# Designing a minibinder for ribosomal protein L7ae

Target, 50S ribosomal protein L7ae from a Bacillota bacterium: MDKVYSMLGLGIKARSLRPGETACKEAIKKRKCNCVIIAEDASFNTKKKFKNLCDNYDIECLVFGNKYKLGNSIGKGVISSIAVCDYNLGKAIKDLIKYHL

Starting binder, 92 residues: SMPRSARRAMRILEAHERRGSRDPPEVRRNLLKVASQFVAAPRSLREELAELIRAVREKIRAGERPSRGELRRILEKVREKILEFAAYLKAQ

Predicted starting complex, target first:
């Protein structure tokens, strides 16, 4: 789904994203993000950790894409997780991912 | 006992079963909530659940409502996926 990657590219330019495990954890704990995107090829431990953390803070956790495409979409290397910290951007990304279900 | 994510998924399913709703948007909404628990599940298992959700979406597009038998079969398949997920989590 190229639209999600395009929206992530816009989000990083707008400084609305927190990419990487450490920044995601901080954004979740401070409730500064609307949702978190986890790469499909992230490890089981990474997926479980983020799902549990997001549940504890009532933040939606979504699986999408892969580490290389996520990283490339925001001009970085391999990235397994991205916190989306803008309400409208987060809603649009959630809607795109869920629409295919 | 059942792992956290699988337990939450089962509670969502059981709440829907108690309501007995055949309303396709409500069914889809609750199945999306179930799917939201499957973050750590294998891709194949997540895709199987996604197929069940898409079948409900097609009923919405067609303006159709599932029969009680069709709904029962869908929910039983969802329950099976939750139990498979629970077993997977325990094996990790």
């Amino acid at each position: 789904m190229d639209k999600v990657y395009s929206m992530l590219g816009l989000g990083i330019k707008a400084r609305s994203l927190r990419p990487g495990e450490t920044a995601c954890k901080e954004a979740i704990k401070k409730r500064k993000c609307n949702c978190v995107i986890i790469a499909e090829d992230a490890s089981f431990n990474t997926k479980k950790k983020f799902k549990n953390l997001c549940d504890n803070y009532d933040i939606e956790c979504l699986v999408f894409g892969n580490k290389y495409k996520l990283g490339n979409s925001i001009g970085k290397g391999v990235i397994s997780s991205i916190a989306v910290c803008d309400y409208n951007l987060g809603k649009a990304i959630k809607d795109l991912i869920k629409y295919h279900l | 006992s059942m792992p956290r994510s699988a337990r939450r998924a089962m509670r969502i399913l059981e709440a829907h079963e108690r309501r007995g709703s055949r309303d396709p948007p409500e069914v889809r909404r609750n199945l999306l909530k179930v799917a939201s628990q499957f973050v750590a599940a294998p891709r194949s298992l997540r895709e199987e659940l996604a197929e069940l959700i898409r079948a409900v979406r097609e009923k919405i597009r067609a303006g159709e409502r599932p029969s009680r038998g069709e709904l029962r079969r869908i929910l039983e398949k969802v329950r099976e996926k939750i139990l498979e997920f629970a077993a997977y989590l325990k094996a990790q």

The target site includes a helical face bearing Phe44, Lys47, Lys48, Lys51, Asp55 and Asn56. Nearby are the target's loop residue Glu40, strand residues Cys61 and Val63, and Lys98 to Leu101 at the end of the chain shown.

Nothing here comes from experiment: all structures and binding effects are computed predictions. Each mutant carries swaps in the binder and is compared with the template, the best design up to that point.

## Mutant 1

What follows from changing valine 39 to isoleucine, in a loop, and alanine 50 to leucine, in helix 3?

Prediction: The pair is expected to hurt greatly. In the template, Val39 nestles among the target's Lys47, Lys51, Cys61 and Val63, while Ala50 grazes target Leu101. The mutant cannot be placed reliably on the target. Isoleucine may crowd a snug site, but either swap could be responsible.

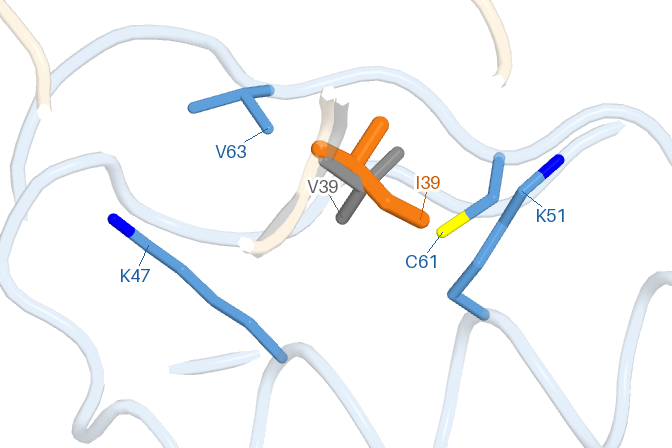
Valine 39 to isoleucine is overlaid on the template's pose by target Lys47, Lys51, Cys61 and Val63, with the old side chain gray, the new orange and target residues blue. Only one of the repeated predictions is pictured each time, with dashes for its possible hydrogen bonds; only those that persist from model to model count as bonds in the text.

## Mutant 2

What about arginine 57 to methionine, in helix 3, with glutamine 92 to isoleucine, at the binder's tip?

Prediction: These swaps are expected to hurt badly. Binder Arg57 hydrogen-bonds to the backbone of target Tyr99, and binder Gln92 rests against target Phe44. No dependable pose emerges afterward. Methionine's side chain cannot donate that hydrogen bond, a plausible but unisolated cause.

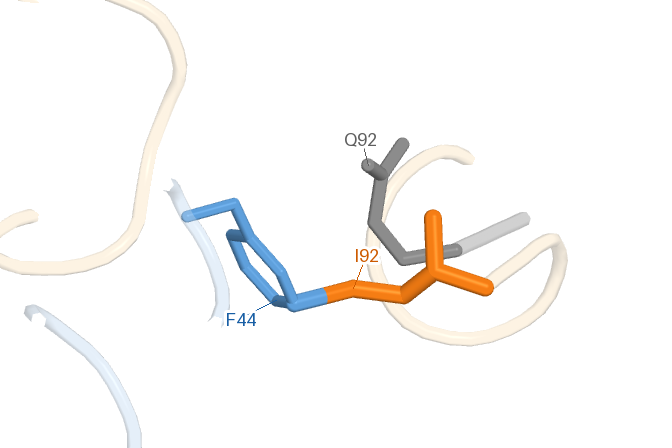
Glutamine 92 to isoleucine is shown beside target Phe44.

## Mutant 3

How does the binder fare with methionine 10 to arginine, in helix 1, and glutamine 37 to glutamate, in helix 2?

Prediction: This combination is expected to help. Binder Gln37's hydrogen bond to target Lys51 becomes a salt bridge from Glu37, although the new charge lies near the like-charged target Asp55. Binder Arg57 also gains a hydrogen bond to target Leu101's backbone. Position 10 makes no lasting target contact before or after, so the salt bridge is the likelier explanation, though it is not tested alone. Both swaps enter the template.

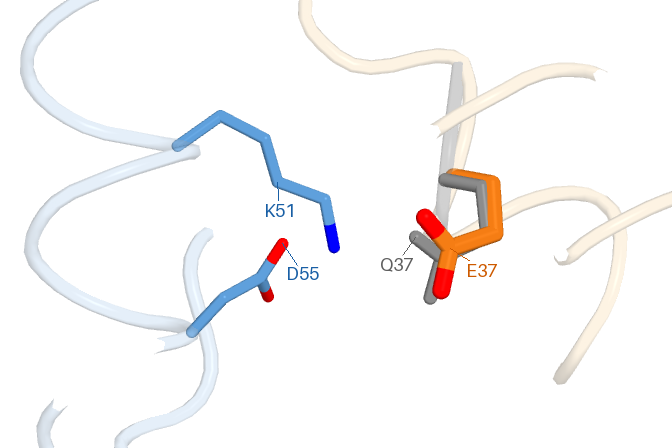
Glutamine 37 to glutamate is shown with target Lys51 and Asp55.

## Mutant 4

What is the effect of serine 5 to aspartate, in helix 1, with glutamate 26 to aspartate, in helix 2?

Prediction: Together they are expected to hurt severely. Binder Ser5 only brushes target Lys51, and binder Glu26 has no regular partner on the target. Yet the mutant's placement becomes uncertain, which these contacts do not explain.

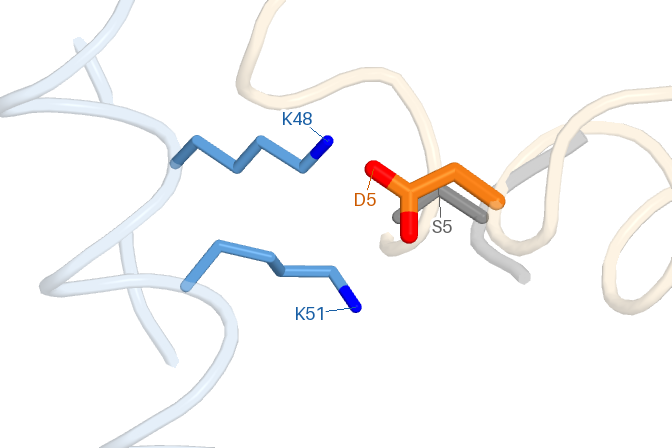
Serine 5 to aspartate is shown near target Lys48 and Lys51.

## Mutant 5

Suppose glutamate 26 to aspartate is paired with alanine 50 to glutamate?

Prediction: This pairing is expected to hurt greatly. It puts a charge where binder Ala50 skims the hydrophobic target Leu101, and no trustworthy pose results. That mismatch may matter, but so may the shared Asp26, since aspartate favors helices less than glutamate does.

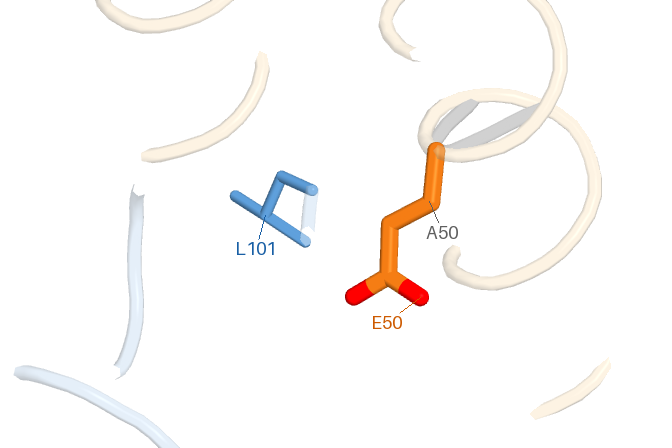
Alanine 50 to glutamate is overlaid on the template's pose near target Leu101.

## Mutant 6

What happens when serine 5 to aspartate accompanies glutamate 84 to arginine, in helix 4?

Prediction: The swaps are expected to hurt badly. Binder Glu84 has no persistent target contact to lose, yet the modelled complex becomes unreliable. Both mutants with Asp5 fare poorly, casting suspicion on it despite the nearby positive charge of target Lys51. The contacts offer no clear reason.

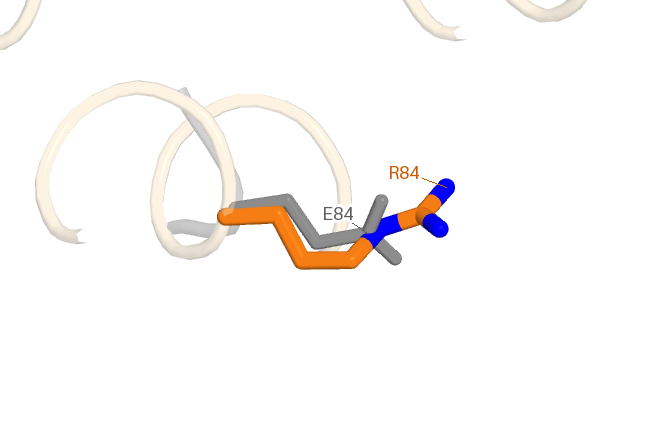
Glutamate 84 to arginine is overlaid on the template's pose, with no target residue close enough to draw.

## Mutant 7

What comes of alanine 40 to leucine, in the loop, and arginine 46 to leucine, in helix 3?

Prediction: The two leucines are expected to hurt severely. Binder Ala40 fits against target Phe44, Lys47 and Lys48, while binder Arg46 forms a salt bridge with target Glu40 and lies against Val63. The mutant has no convincing pose. Crowding at position 40 and loss of the salt bridge are both reasonable explanations.

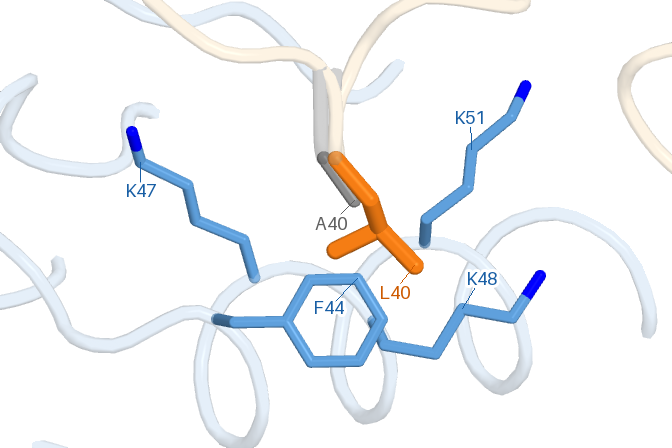
Alanine 40 to leucine is overlaid on the template's pose among target Phe44, Lys47, Lys48 and Lys51.

## Mutant 8

How do leucine 32 to aspartate, in helix 2, and glutamine 92 to valine affect the design?

Prediction: They are expected to hurt greatly. Val92 still meets target Phe44, but whereas binder Leu32 leans on target Leu101, Asp32 merely grazes Lys98. Binder Ile53 and Arg54 also lose Leu101. Binder Arg57 picks up contacts with target Lys98 and Tyr99, while binder Arg28 loses its hydrogen bond to the Lys98 backbone. The short, charged aspartate probably disrupts the hydrophobic cluster around Leu101.

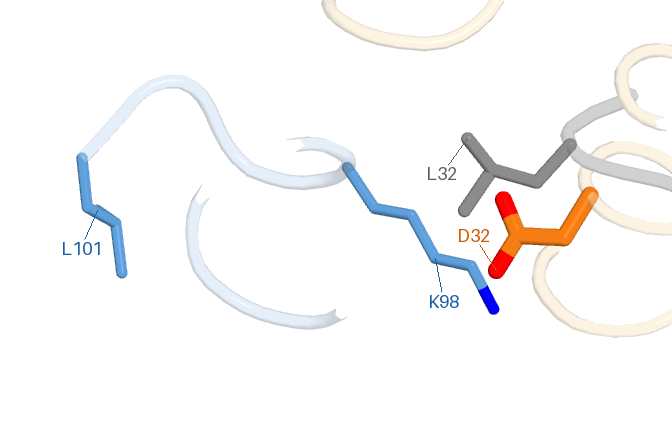
Leucine 32 to aspartate is shown with target Lys98 and Leu101.

## Mutant 9

What if two helix 3 residues change, arginine 43 to lysine and arginine 57 to lysine?

Prediction: This is expected to make little difference. Binder Lys43 lies against target Glu40 as Arg43 does. Binder Lys57 keeps the hydrogen bond to target Tyr99's backbone but drops the one to Leu101. A long, positive side chain seems sufficient at both positions. The template is unchanged.

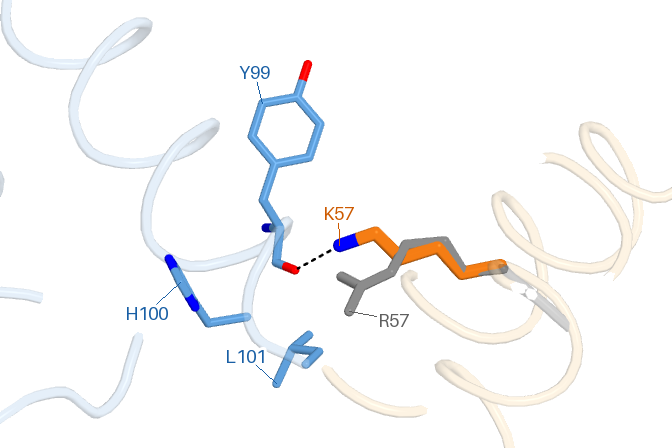
Arginine 57 to lysine is shown with target Tyr99, His100 and Leu101.

## Mutant 10

What results from glutamate 37 to glycine with arginine 43 to alanine?

Prediction: Both together are expected to hurt badly. Glycine cannot make binder Glu37's salt bridge with target Lys51, and alanine lacks the reach of binder Arg43 toward target Glu40. The binder's position becomes doubtful. Either loss could matter, as could glycine's tendency to loosen a helix.

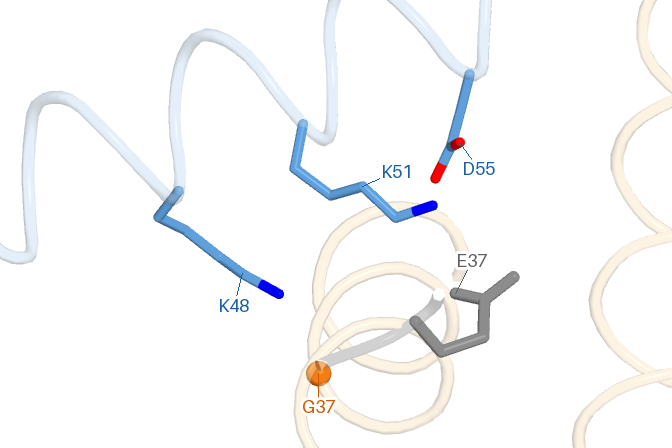
Glutamate 37 to glycine is overlaid on the template's pose near target Lys48, Lys51 and Asp55.

## Mutant 11

And arginine 4 to asparagine, in helix 1, with arginine 43 to aspartate?

Prediction: This mutant's swaps are expected to hurt severely. Binder Arg4 only skims target Asn56 in this template, while Arg43 sits against target Glu40. No reliable pose remains. Repulsion between binder Asp43 and target Glu40 is a plausible cause, though Asn4 may contribute.

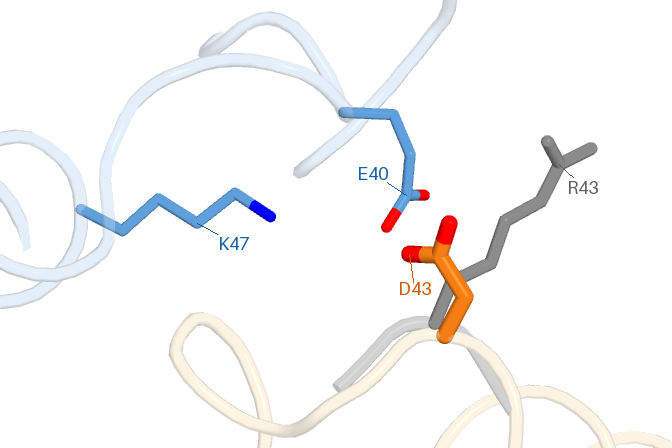
Arginine 43 to aspartate is overlaid on the template's pose near target Glu40 and Lys47.

## Mutant 12

What follows from proline 25 to arginine, in helix 2, and alanine 50 to tyrosine?

Prediction: The pair is expected to help. Binder Tyr50 lies firmly against target Leu101, which alanine scarcely reaches. Binder Arg57 trades its hydrogen bond to Leu101's backbone for close packing with that residue. Position 25 has no lasting target contact in either form. The ring's fuller coverage of Leu101 probably helps, although an indirect effect of replacing proline is possible. Both swaps join the template.

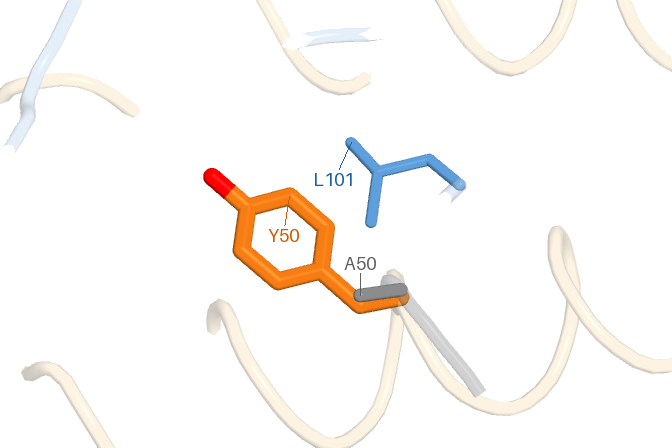
Alanine 50 to tyrosine is shown beside target Leu101.

## Mutant 13

How does the design respond to glutamate 37 to tryptophan and alanine 40 to glutamine?

Prediction: These are expected to hurt greatly. Binder Trp37 lies across target Lys51 and Asp55, without the salt bridge to Lys51. Binder Gln40 retains alanine's neighbors, target Phe44, Lys47 and Lys48. Binder Arg4 gains a salt bridge to target Asp55, but binder Val39 loses touch with target Cys61. Added bulk may unseat the loop, and the lost charge pair may compound this.

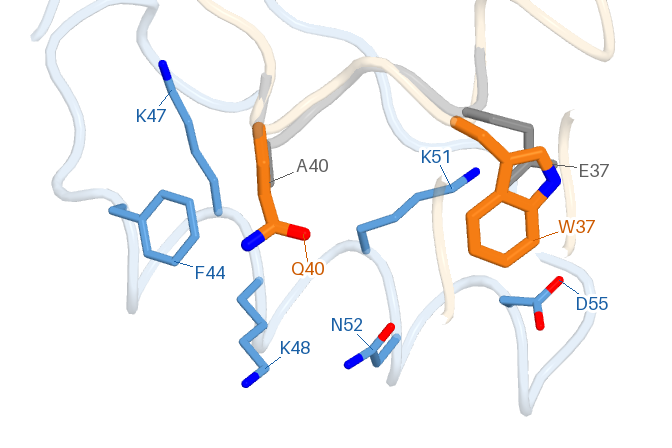
Alanine 40 to glutamine and glutamate 37 to tryptophan are shown with target Phe44, Lys47, Lys48, Lys51, Asn52 and Asp55.

## Mutant 14

What about arginine 54 to threonine, in helix 3, with glutamine 92 to tryptophan?

Prediction: The combination is expected to hurt. Binder Arg54 rests on target Leu101, whereas the shorter Thr54 only brushes His100 and Leu101. Binder Trp92 preserves the contact with target Phe44. Thinner coverage of Leu101 is the more evident explanation, but the swaps are not separated.

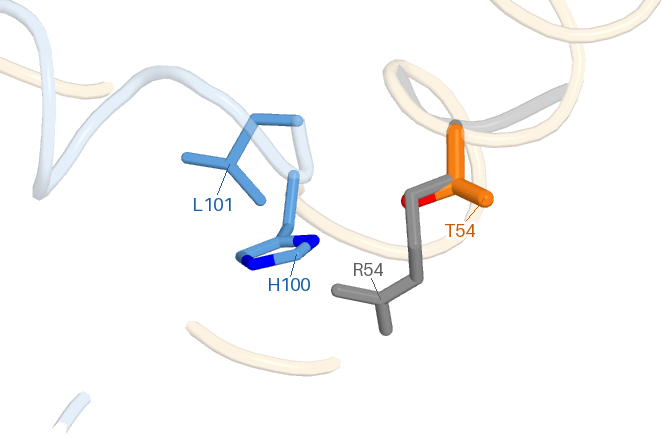
Arginine 54 to threonine is shown near target His100 and Leu101.

## Mutant 15

What happens with arginine 28 to methionine, in helix 2, and tyrosine 50 to tryptophan?

Prediction: They are expected to hurt. Binder Arg28's hydrogen bonds to the backbone of target Lys98 and Leu101 give way to Met28 resting on Tyr99. Binder Trp50 meets target Tyr99 and His100 instead of Leu101. Binder Leu32 moves to Tyr99 too, and Ile53 and Arg54 lose Leu101. The cluster around that target leucine appears to come apart.

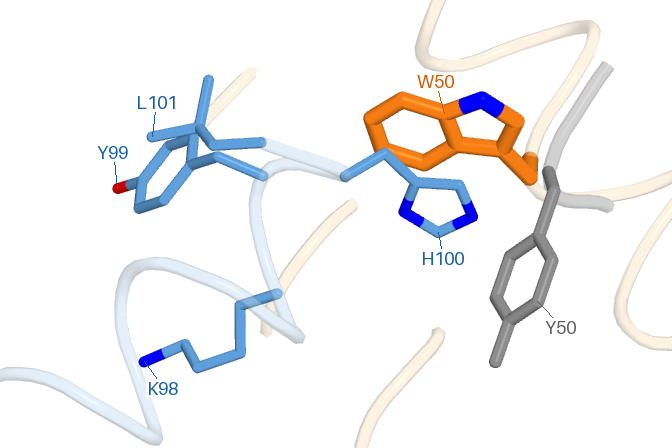
Tyrosine 50 to tryptophan is shown with target Lys98, Tyr99, His100 and Leu101.

## Mutant 16

Suppose arginine 28 to methionine comes with arginine 8 to proline, in helix 1?

Prediction: Little net change is expected. Binder Pro8 gives up Arg8's salt bridge with target Asp55, but also its unfavorable closeness to target Lys51. Binder Met28 lacks arginine's backbone hydrogen bonds and just grazes target Tyr99. The pose shifts: binder Leu32 moves from target Leu101 to Lys98, and binder Tyr50 gains Lys98 and His100. Binder Arg4 and Ala40 lose target Asn56 and Lys47, respectively.

The new contacts may offset the losses. Met28 is tolerated here, suggesting that Trp50 contributes to the previous mutant's decline. The template stays.

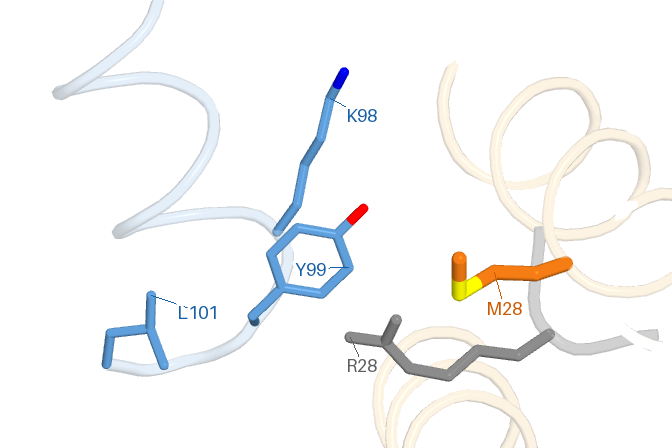
Arginine 28 to methionine is shown with target Lys98, Tyr99 and Leu101.

## Mutant 17

What is the effect of tyrosine 50 to glutamate with arginine 73 to glutamate, in helix 4?

Prediction: This pair is expected to hurt. Binder Glu50 still touches target Leu101, while position 73 has no regular target contact either way. A charged side chain probably suits that leucine less well than tyrosine's broad ring, though Glu73 may act indirectly.

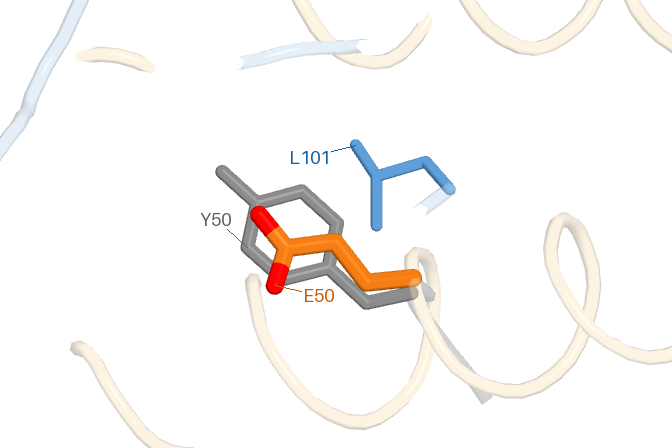
Tyrosine 50 to glutamate is shown beside target Leu101.

## The resulting design

Mutant 12 is the best overall: SMPRSARRARRILEAHERRGSRDPREVRRNLLKVASEFVAAPRSLREELYELIRAVREKIRAGERPSRGELRRILEKVREKILEFAAYLKAQ

It carries methionine 10 to arginine, proline 25 to arginine, glutamine 37 to glutamate and alanine 50 to tyrosine. Together these are expected to help greatly relative to the starting binder, and the interface is modelled with confidence.

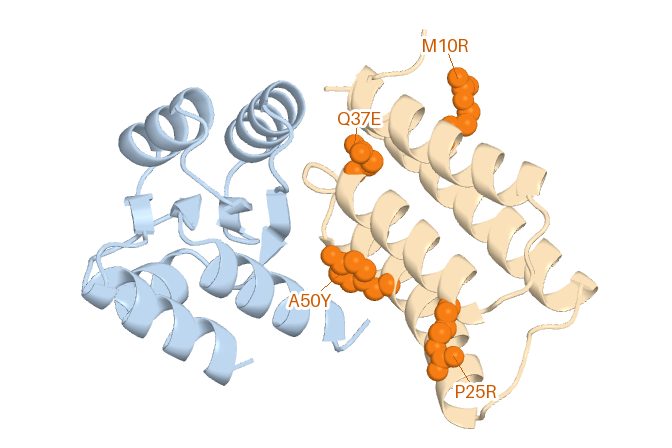
The final complex has the target in pale blue and the binder in pale orange, with side chains that differ from the start as orange spheres.

## What this target wants

The predictions favor enclosing target Leu101 with hydrophobic Leu32 and Ile53, a tyrosine at 50 and the long side chain of Arg54. Binder Arg57 hydrogen-bonds to the neighboring target backbone, and lysine appears acceptable there. Binder Arg28 also bonds to that backbone but seems replaceable in a shifted pose.

Along the target's helical face, they favor compact Val39 and Ala40 in the binder's loop, with Glu37 paired to target Lys51. Target Glu40 suits long, positive side chains at binder positions 43 and 46. Binder Tyr88, Leu89 and Gln92 cover target Phe44, while Arg4 and Arg8 reach target Asn56 and Asp55, contacts that appear less essential.

The predictions argue against extra bulk at binder positions 39 and 40, acidic residues at 32, 43 or 50, a short side chain at 54, and loss of the charge at 37. Aspartate at 5 or 26 also merits caution. Because every swap comes with a partner, these preferences remain inferences.